A binder to this site faces the edges of beta strands, where backbone groups and a few charged side chains lie among tryptophans, tyrosines and phenylalanines. The chemical problem is to cover those rings without burying polar groups that have no partner. The target was an (S)-ureidoglycine aminohydrolase cupin domain-containing protein, and the binder was an antibody Fv. Every structure and binding outcome here comes from prediction, and none from measurement.

Target sequence: MEIKIEHQPSQEYLKDLGVFKWAIWEKEVSKFPWTYDTEETCYFLAGDVIVTPDGGQPVQMGKGDLVTFPAGMSCMWEIISDVKKHYYFF

Starting design, the first lead: VH: EVQLVESGGGLVQPGGSLRLSCAASGFTVSDYMMHWVRQAPGKGLEWVASIIPLLSFISYADSVKGRFTISADTSKNTAYLQMNSLRAEDTAVYYCARGKGPSPSSLFHFAYWGQGTLVTVSS VL: DIQMTQSPSSLSASVGDRVTITCRASQSGSSLFAWYQQKPGKAPKLLIYSASKLQSGVPSRFSGSRSGTDFTLTISSLQPEDFATYYCQQVDGGSLPYTFGQGTKVEIK

The predicted pose of the binder on its target:
Amino acid sequence: MEIKIEHQPSQEYLKDLGVFKWAIWEKEVSKFPWTYDTEETCYFLAGDVIVTPDGGQPVQMGKGDLVTFPAGMSCMWEIISDVKKHYYFF
Amino acid sequence: EVQLVESGGGLVQPGGSLRLSCAASGFTVSDYMMHWVRQAPGKGLEWVASIIPLLSFISYADSVKGRFTISADTSKNTAYLQMNSLRAEDTAVYYCARGKGPSPSSLFHFAYWGQGTLVTVSS
Amino acid sequence: DIQMTQSPSSLSASVGDRVTITCRASQSGSSLFAWYQQKPGKAPKLLIYSASKLQSGVPSRFSGSRSGTDFTLTISSLQPEDFATYYCQQVDGGSLPYTFGQGTKVEIK
Repeated sequence: MEIKIEHQPSQEYLKDLGVFKWAIWEKEVSKFPWTYDTEETCYFLAGDVIVTPDGGQPVQMGKGDLVTFPAGMSCMWEIISDVKKHYYFF
Repeated sequence: EVQLVESGGGLVQPGGSLRLSCAASGFTVSDYMMHWVRQAPGKGLEWVASIIPLLSFISYADSVKGRFTISADTSKNTAYLQMNSLRAEDTAVYYCARGKGPSPSSLFHFAYWGQGTLVTVSS
Repeated sequence: DIQMTQSPSSLSASVGDRVTITCRASQSGSSLFAWYQQKPGKAPKLLIYSASKLQSGVPSRFSGSRSGTDFTLTISSLQPEDFATYYCQQVDGGSLPYTFGQGTKVEIK
């Protein structure tokens, strides 16, 4: 179970995936536990975030990153600057 | 122990207003996605509105947008549906529901339901 | 908007029968899909969430599955308490609207 990050993918690739049609989520600076029942892919429009899987290493992500969180992962989210992202649950 | 109790239904004339309440117990309303779902007599289920108070997330079905307002009062652990400019087609049993859990994907599965409250809009 | 086509709209069956109800979604990307049971005068009850996961307290004769855009609820051996109306619901990855199917009424033969 690994977090997958694609740094700064092309706008054409994002459009082909349909990312900009996905719903948007916003969240201010905060820290909270989170569990994924299903896979999520998201694209960060803004923010700076550290996600630490339970028993794993912290993973930094933010603006311009396309990130996939695996199903079954429990983690700690730490939002360093306010987040705005497109998201889709598979 | 999770309980949802709707109230505030009744008979109202077209163009009138009603406020529905959903009193929650066994959990903190602010942490969950709360939903209103209605069912017209003899018809299927229709999603109406949702709120996640902690995230300031609010959404409406197109059929009620601009007329209905969902809100929550976390100090009273209660969600509300303010219904204005009511029409005959708004006649239904209105259910309050809660998402399965606080996890992102579990917010969208309506695991807990109240008993419903009847709203009748009659000219 | 997601369009849901639930079939059949009604069916008649005997106790012990295998019953299958299908919903077709207009899009195929998300597993955020649920099945609900509703008896007359009662609130709906969640049976299956995330397309195939059984809700706590629901008998194991209920199961859900997915093939592309087709979602299926199966009752492996129908019981007297299973005569009810069943609704599917999809949330396309988290996007509005949160659409219910039109329902399937399961009646005693």

Numbering is sequential along each chain, not by an antibody scheme. Binder residues are marked VH or VL, and unmarked residues belong to the target.

## Step 1: VL G93L and S95T

In CDR-L3, VL G93 formed a backbone-to-backbone hydrogen bond with F89, and VL S95 bonded to the A23 backbone. Together, the mutations were predicted to destabilize the complex and were dropped. No reliable pose emerged. Leucine may have crowded the close backbone approach that glycine allowed.

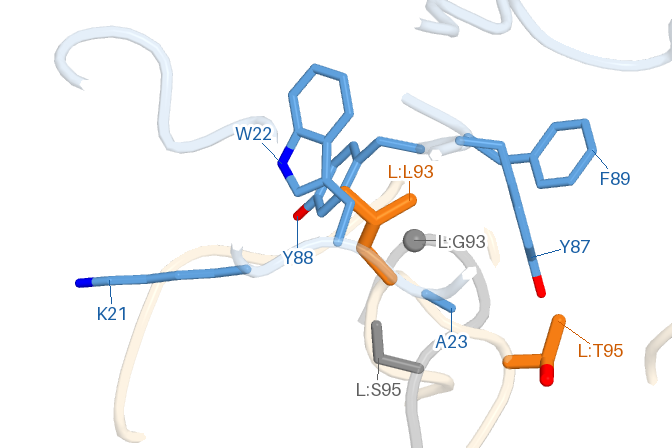
VL G93L and S95T laid onto the earlier pose near A23 and F89, with old side chains gray, new ones orange and target residues blue. Only one of the repeated predictions is pictured each time, with dashes for its possible hydrogen bonds; only those that persist from model to model count as bonds in the text.

## Step 2: VH S105Q, VL S30L and S31N

VH S105 hydrogen-bonded to D37 and rested against T38. In CDR-L1, VL S30 bonded to Y88 and F89, and VL S31 to the F90 backbone. The mutant complex was likely far looser than with the current lead, which stayed. Its pose was uncertain, but enlarging these closely fitted serines together may have disrupted their bonding.

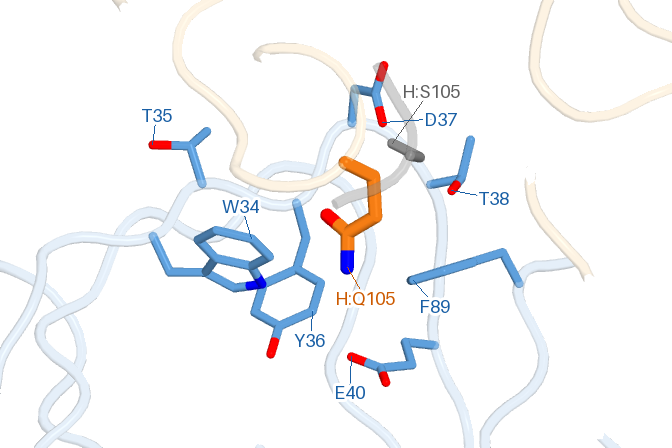
VH S105Q near D37 and T38.

## Step 3: VL S30E and D92Q

VL S30 and VL D92 both lay against Y88 and hydrogen-bonded to it. The mutations yielded a binder predicted to grip much less firmly than the current lead, and were discarded. It could not be placed with confidence. The longer side chains perhaps fitted poorly around the tyrosine.

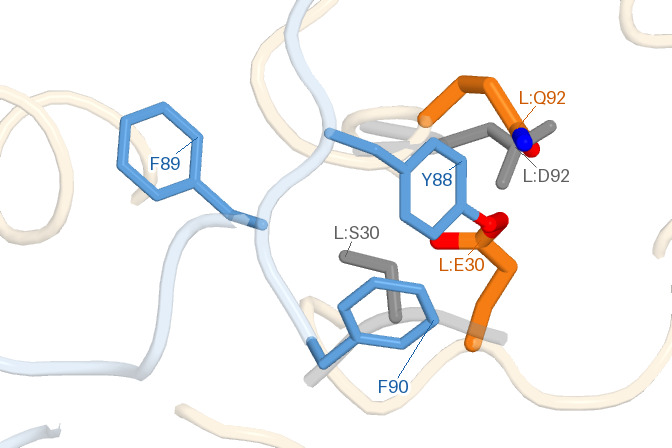
VL S30E and D92Q beside Y88, F89 and F90.

## Step 4: VL L32Q and K53Q

VL L32 packed against F89, while VL K53 in CDR-L2 had no lasting target contact. Versus the current lead, this variant was probably a far weaker binder, and it was set aside. No dependable pose was found. A polar amide is a poor substitute for leucine against a phenyl ring, the likelier cause, although the mutations were not separated.

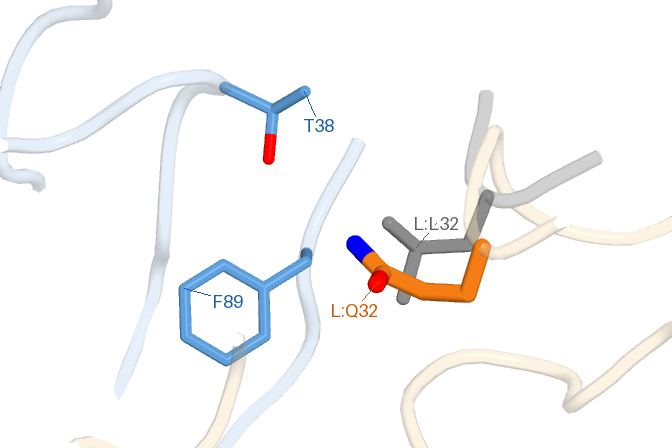
VL L32Q near T38 and F89.

## Step 5: VH L55R and P102V, VL D92N

VH L55 grazed W25 and K27, VH P102 grazed W34, and VL D92 bonded to Y88. With these mutations in place, the binder was predicted to underperform the current lead, which was retained. The pose was unresolved. Repulsion between arginine and K27 was one possible cause among several.

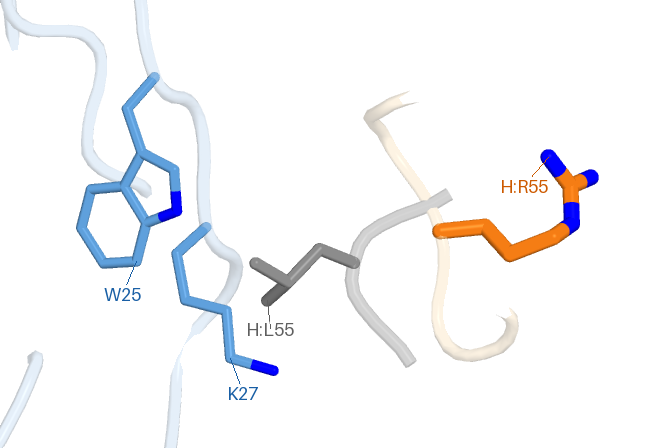
VH L55R laid onto the earlier pose near W25 and K27.

## Step 6: VH P104T

VH P104, in CDR-H3, sat against W34 and F89. This single mutation was predicted to stabilize the complex greatly, and the variant became the current lead.

Threonine kept that packing and added Y36. It paired backbone to backbone with T35 and hydrogen-bonded to both the backbone and side chains of D37 and T38. Proline has neither a backbone NH nor a hydroxyl, so supplying both probably let the loop satisfy this strand edge. CDR-H2 also gained contacts: VH L54 with F32, VH L55 with W25 and VH S56 with K27.

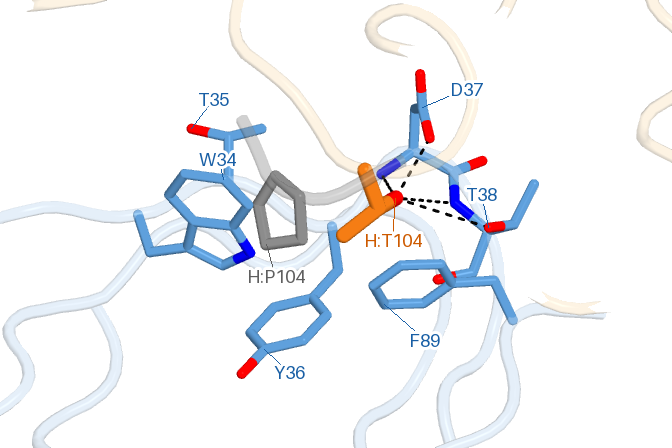
VH P104T among W34, T35, Y36, D37, T38 and F89.

## Step 7: VH S106T, VL S95A

The VH S106 backbone bonded to D37, and VL S95 to the A23 backbone. The mutant complex was likely looser than with the current lead, so neither mutation was kept. Both new residues only brushed their former partners. Alanine lacks the hydroxyl, and threonine's branch may have shifted CDR-H3.

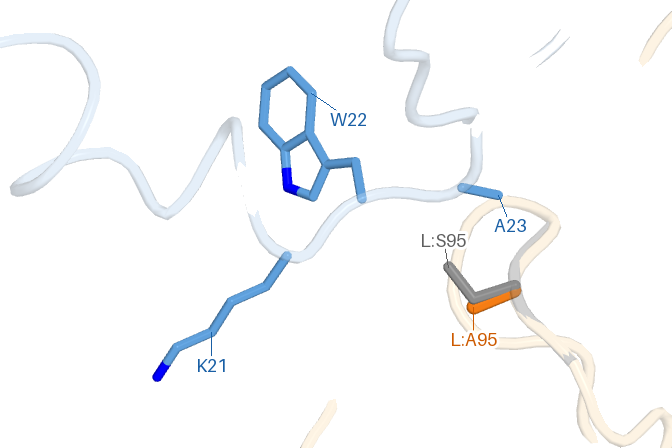
VL S95A near K21, W22 and A23.

## Step 8: VH F57L, VL D92E

VH F57 lay on W25, and VL D92 packed and bonded with Y88. The mutations gave a binder expected to hold less firmly than the current lead, and were rejected. Both replacements preserved those contacts, though VH S56 lost its packing on K27. The contacts explained little, but leucine may have covered the tryptophan less well.

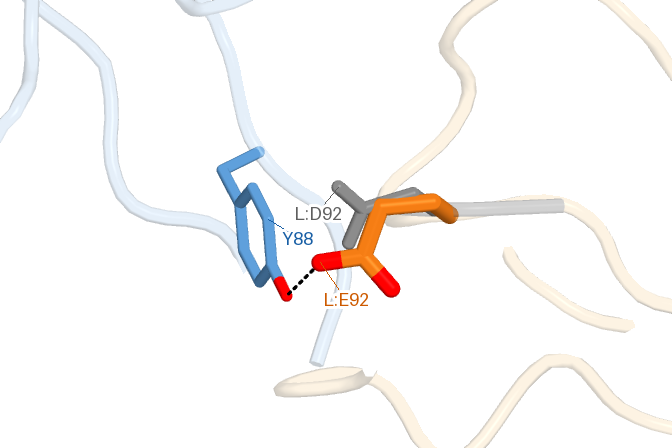
VL D92E beside Y88.

## Step 9: VH H109Y, VL P97V

Neither VH H109 nor VL P97 touched the target consistently. Versus the current lead, the variant was probably the stronger binder, and both mutations were carried forward.

The new residues also stayed off the target. However, VH L107 gained packing on F89, VH F108 on T38 and VL L32 on F90, while VH S103, S105 and S106 lost some contacts with D37 or T38. The benefit was presumably indirect, from loops resettling toward more hydrophobic contact.

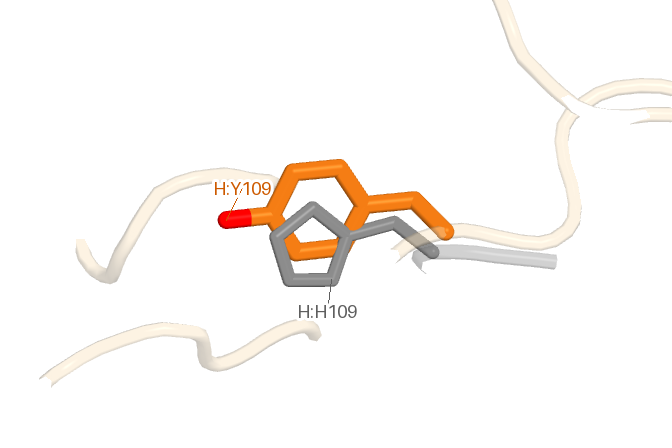
VH H109Y, with no target residue close enough to draw.

## Step 10: VL G29I, S30V and S95N

By now VL G29 and VL S30 had no stable contacts, and VL S95 only skimmed A23 and Y87. With these mutations, the binder was predicted to roughly match the current lead, which stayed. Valine packed on Y88, isoleucine grazed it, and asparagine touched as lightly as serine had. This margin of the interface appeared tolerant of these changes.

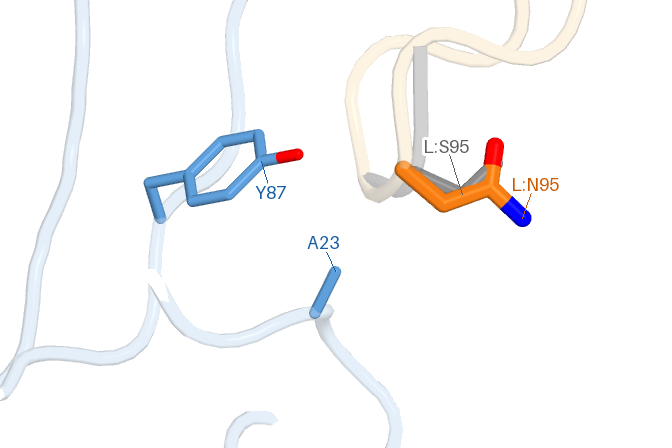
VL S95N near A23 and Y87.

## Step 11: VH L54W and T104I

VH L54 packed on F32 and bonded to K27 through its backbone, while VH T104 held its network from W34 to T38. The mutations were predicted to destabilize the complex and were dropped.

Tryptophan retained the leucine's contacts. Isoleucine kept the T35 pairing and the packing on W34 and F89, but lost Y36 and all bonds to D37 and T38. VH S56, L107 and F108 lost contacts too, while VH S103 and S105 regained some. Isoleucine is branched like threonine but has no hydroxyl, which suggested that the hydroxyl mattered.

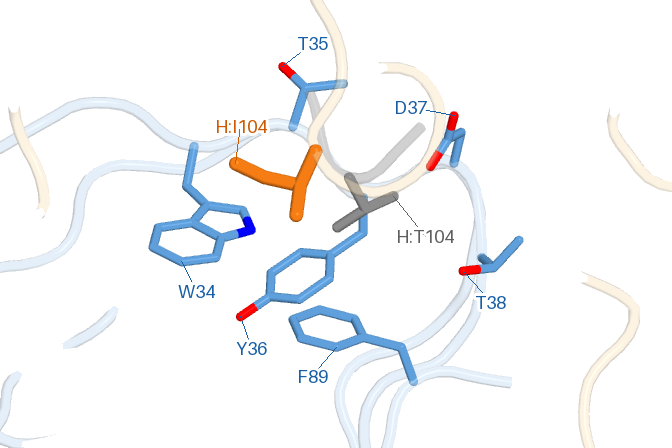
VH T104I near W34, D37, T38 and F89.

## Step 12: VH S103I, VL G93M

VH S103 rested on T35 and bonded to D37, and VL G93 paired with the F89 backbone. The resulting complex was likely much looser than with the current lead, which remained. No trustworthy pose was obtained. Losing the serine hydroxyl or filling the space beside glycine could each have been responsible.

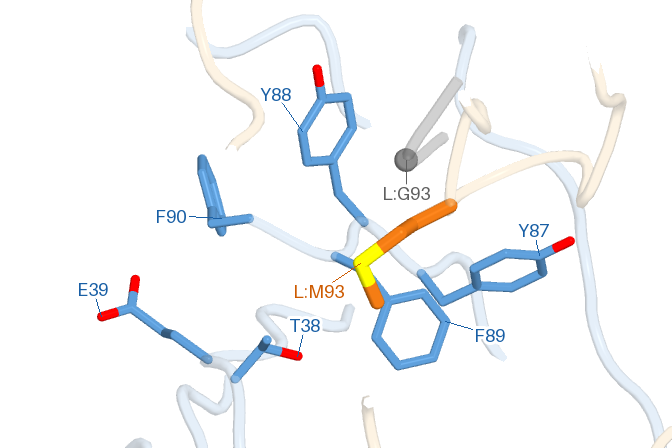
VL G93M laid onto the earlier pose near Y87, Y88 and F89.

## Step 13: VH S56D, VL S30D and L96G

VH S56 bonded to K27, VL S30 had no regular contact, and VL L96 packed against Y87 and F89. The mutations yielded a binder modelled to grip far less firmly than the current lead, and were abandoned.

VH D56 formed a salt bridge with K27 but came close to the like-charged E28, and VL D30 merely grazed Y88. Glycine gave up the leucine's aromatic packing. That loss and the repulsion plausibly outweighed the salt bridge.

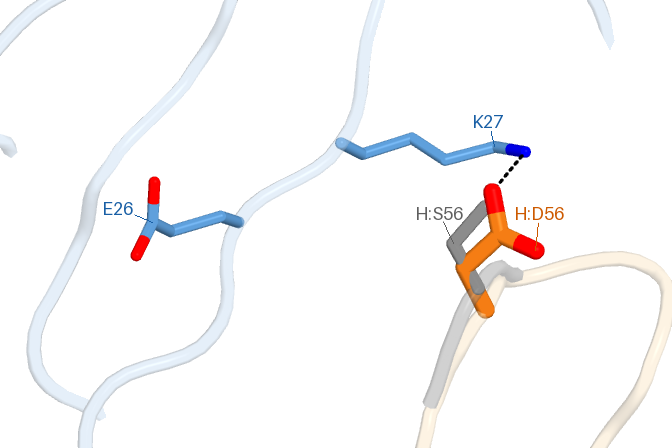
VH S56D near E26 and K27.

## Step 14: VH I52M, VL G29I and S95N

VH I52 and VL G29 lacked persistent contacts, and VL S95 lightly touched A23 and Y87. This variant was probably a stronger binder than the current lead, and replaced it with all three mutations.

Methionine reached W34, and VH L54 now packed on that ring too. The VL mutations added no contacts. Better coverage of W34 by the long, flexible methionine was the likeliest explanation, though it was never tested alone.

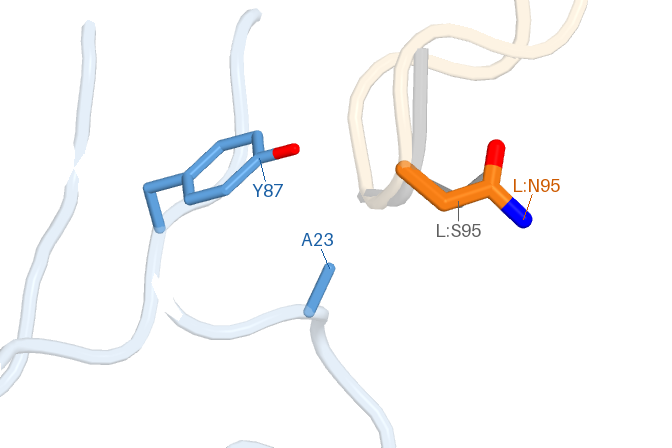
VL S95N beside A23 and Y87.

## Step 15: VH M52F, VL N95S and V97P

VH M52 packed on W34, VL N95 skimmed A23 and Y87, and VL V97 made no steady contact. With these mutations, including the two VL reversions, the binder was predicted to underperform the current lead, which was kept.

Phenylalanine still met W34, serine regained its A23 bond and proline stayed off the target. VH L54 lost its packing on F32 and W34, and VH T104 traded packing on W34 for a hydrogen bond while gaining contacts with T35 and T38. The rigid ring may have displaced its neighbors, or the returning proline may have undone an earlier gain.

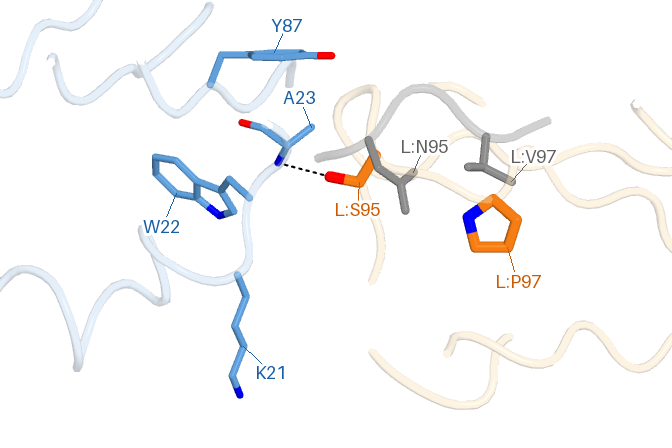
VL N95S and V97P near W22, A23 and Y87.

## Step 16: VH S103I, VL G93W

VH S103 again started against T35 and D37, with VL G93 paired to F89. The mutations were predicted to destabilize the complex severely and were discarded.

The binder adopted a different pose. Tryptophan lay against W25, W34 and Y87, while isoleucine packed on P33 and W34 and paired with the T35 backbone. The original bonds to F89 and D37 were gone, suggesting that the old pose could not accommodate the added bulk.

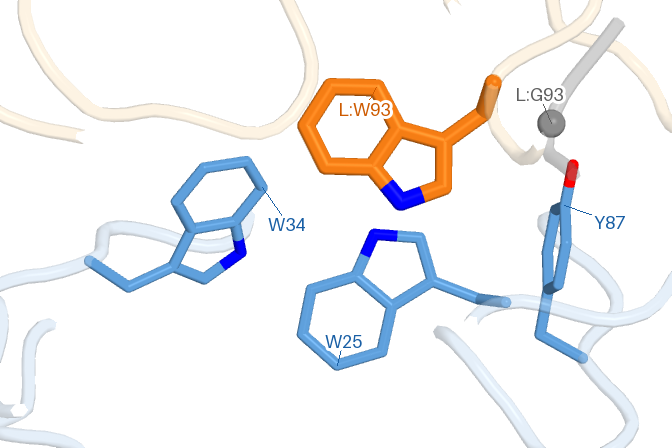
VL G93W near W25, W34 and Y87, with the old binder laid onto the new pose.

## The final design

The best design came from step 14 and was predicted to bind far better than the start, with a confidently modelled interface. It carried VH I52M, P104T and H109Y, and VL G29I, S95N and P97V.

Final sequence: VH: EVQLVESGGGLVQPGGSLRLSCAASGFTVSDYMMHWVRQAPGKGLEWVASIMPLLSFISYADSVKGRFTISADTSKNTAYLQMNSLRAEDTAVYYCARGKGPSTSSLFYFAYWGQGTLVTVSS VL: DIQMTQSPSSLSASVGDRVTITCRASQSISSLFAWYQQKPGKAPKLLIYSASKLQSGVPSRFSGSRSGTDFTLTISSLQPEDFATYYCQQVDGGNLVYTFGQGTKVEIK

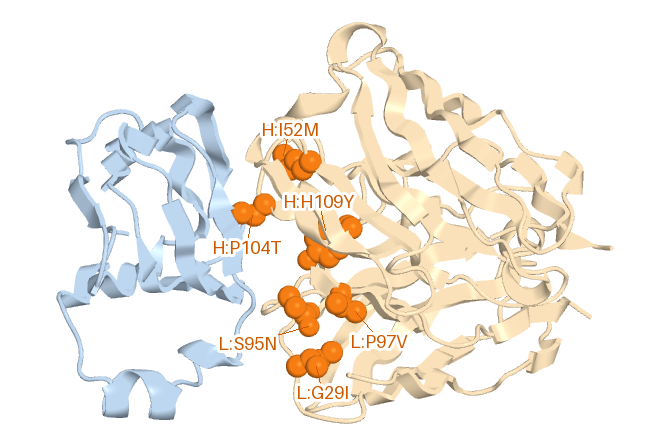
The whole final complex, target pale blue and binder pale orange, with side chains that differ from the start as orange spheres.

## What the target wants

The predictions favored small hydroxyl side chains along T35 to T38. Threonine at VH 104, offering both a backbone NH and a hydroxyl, was the only gain traced to a single mutation, and VH S103 and S105 flanked it with bonds to D37. Beside K27 and E28, neutral VH S56 could bond to both charges.

On the rings, the predictions favored aliphatic cover: VH M52, L54 and L55 over W25, F32 and W34, and VH L107, VL L32 and VL L96 around F89, joined by VH F108. They also favored keeping glycine at VL 93 for its backbone pairing with F89.

Changes to avoid, all inferred from combined mutations, were bulk at VL 93, replacing VL D92, polar or absent side chains at VL 32 and 96, an acid near E28, and isoleucine at VH 103 or 104.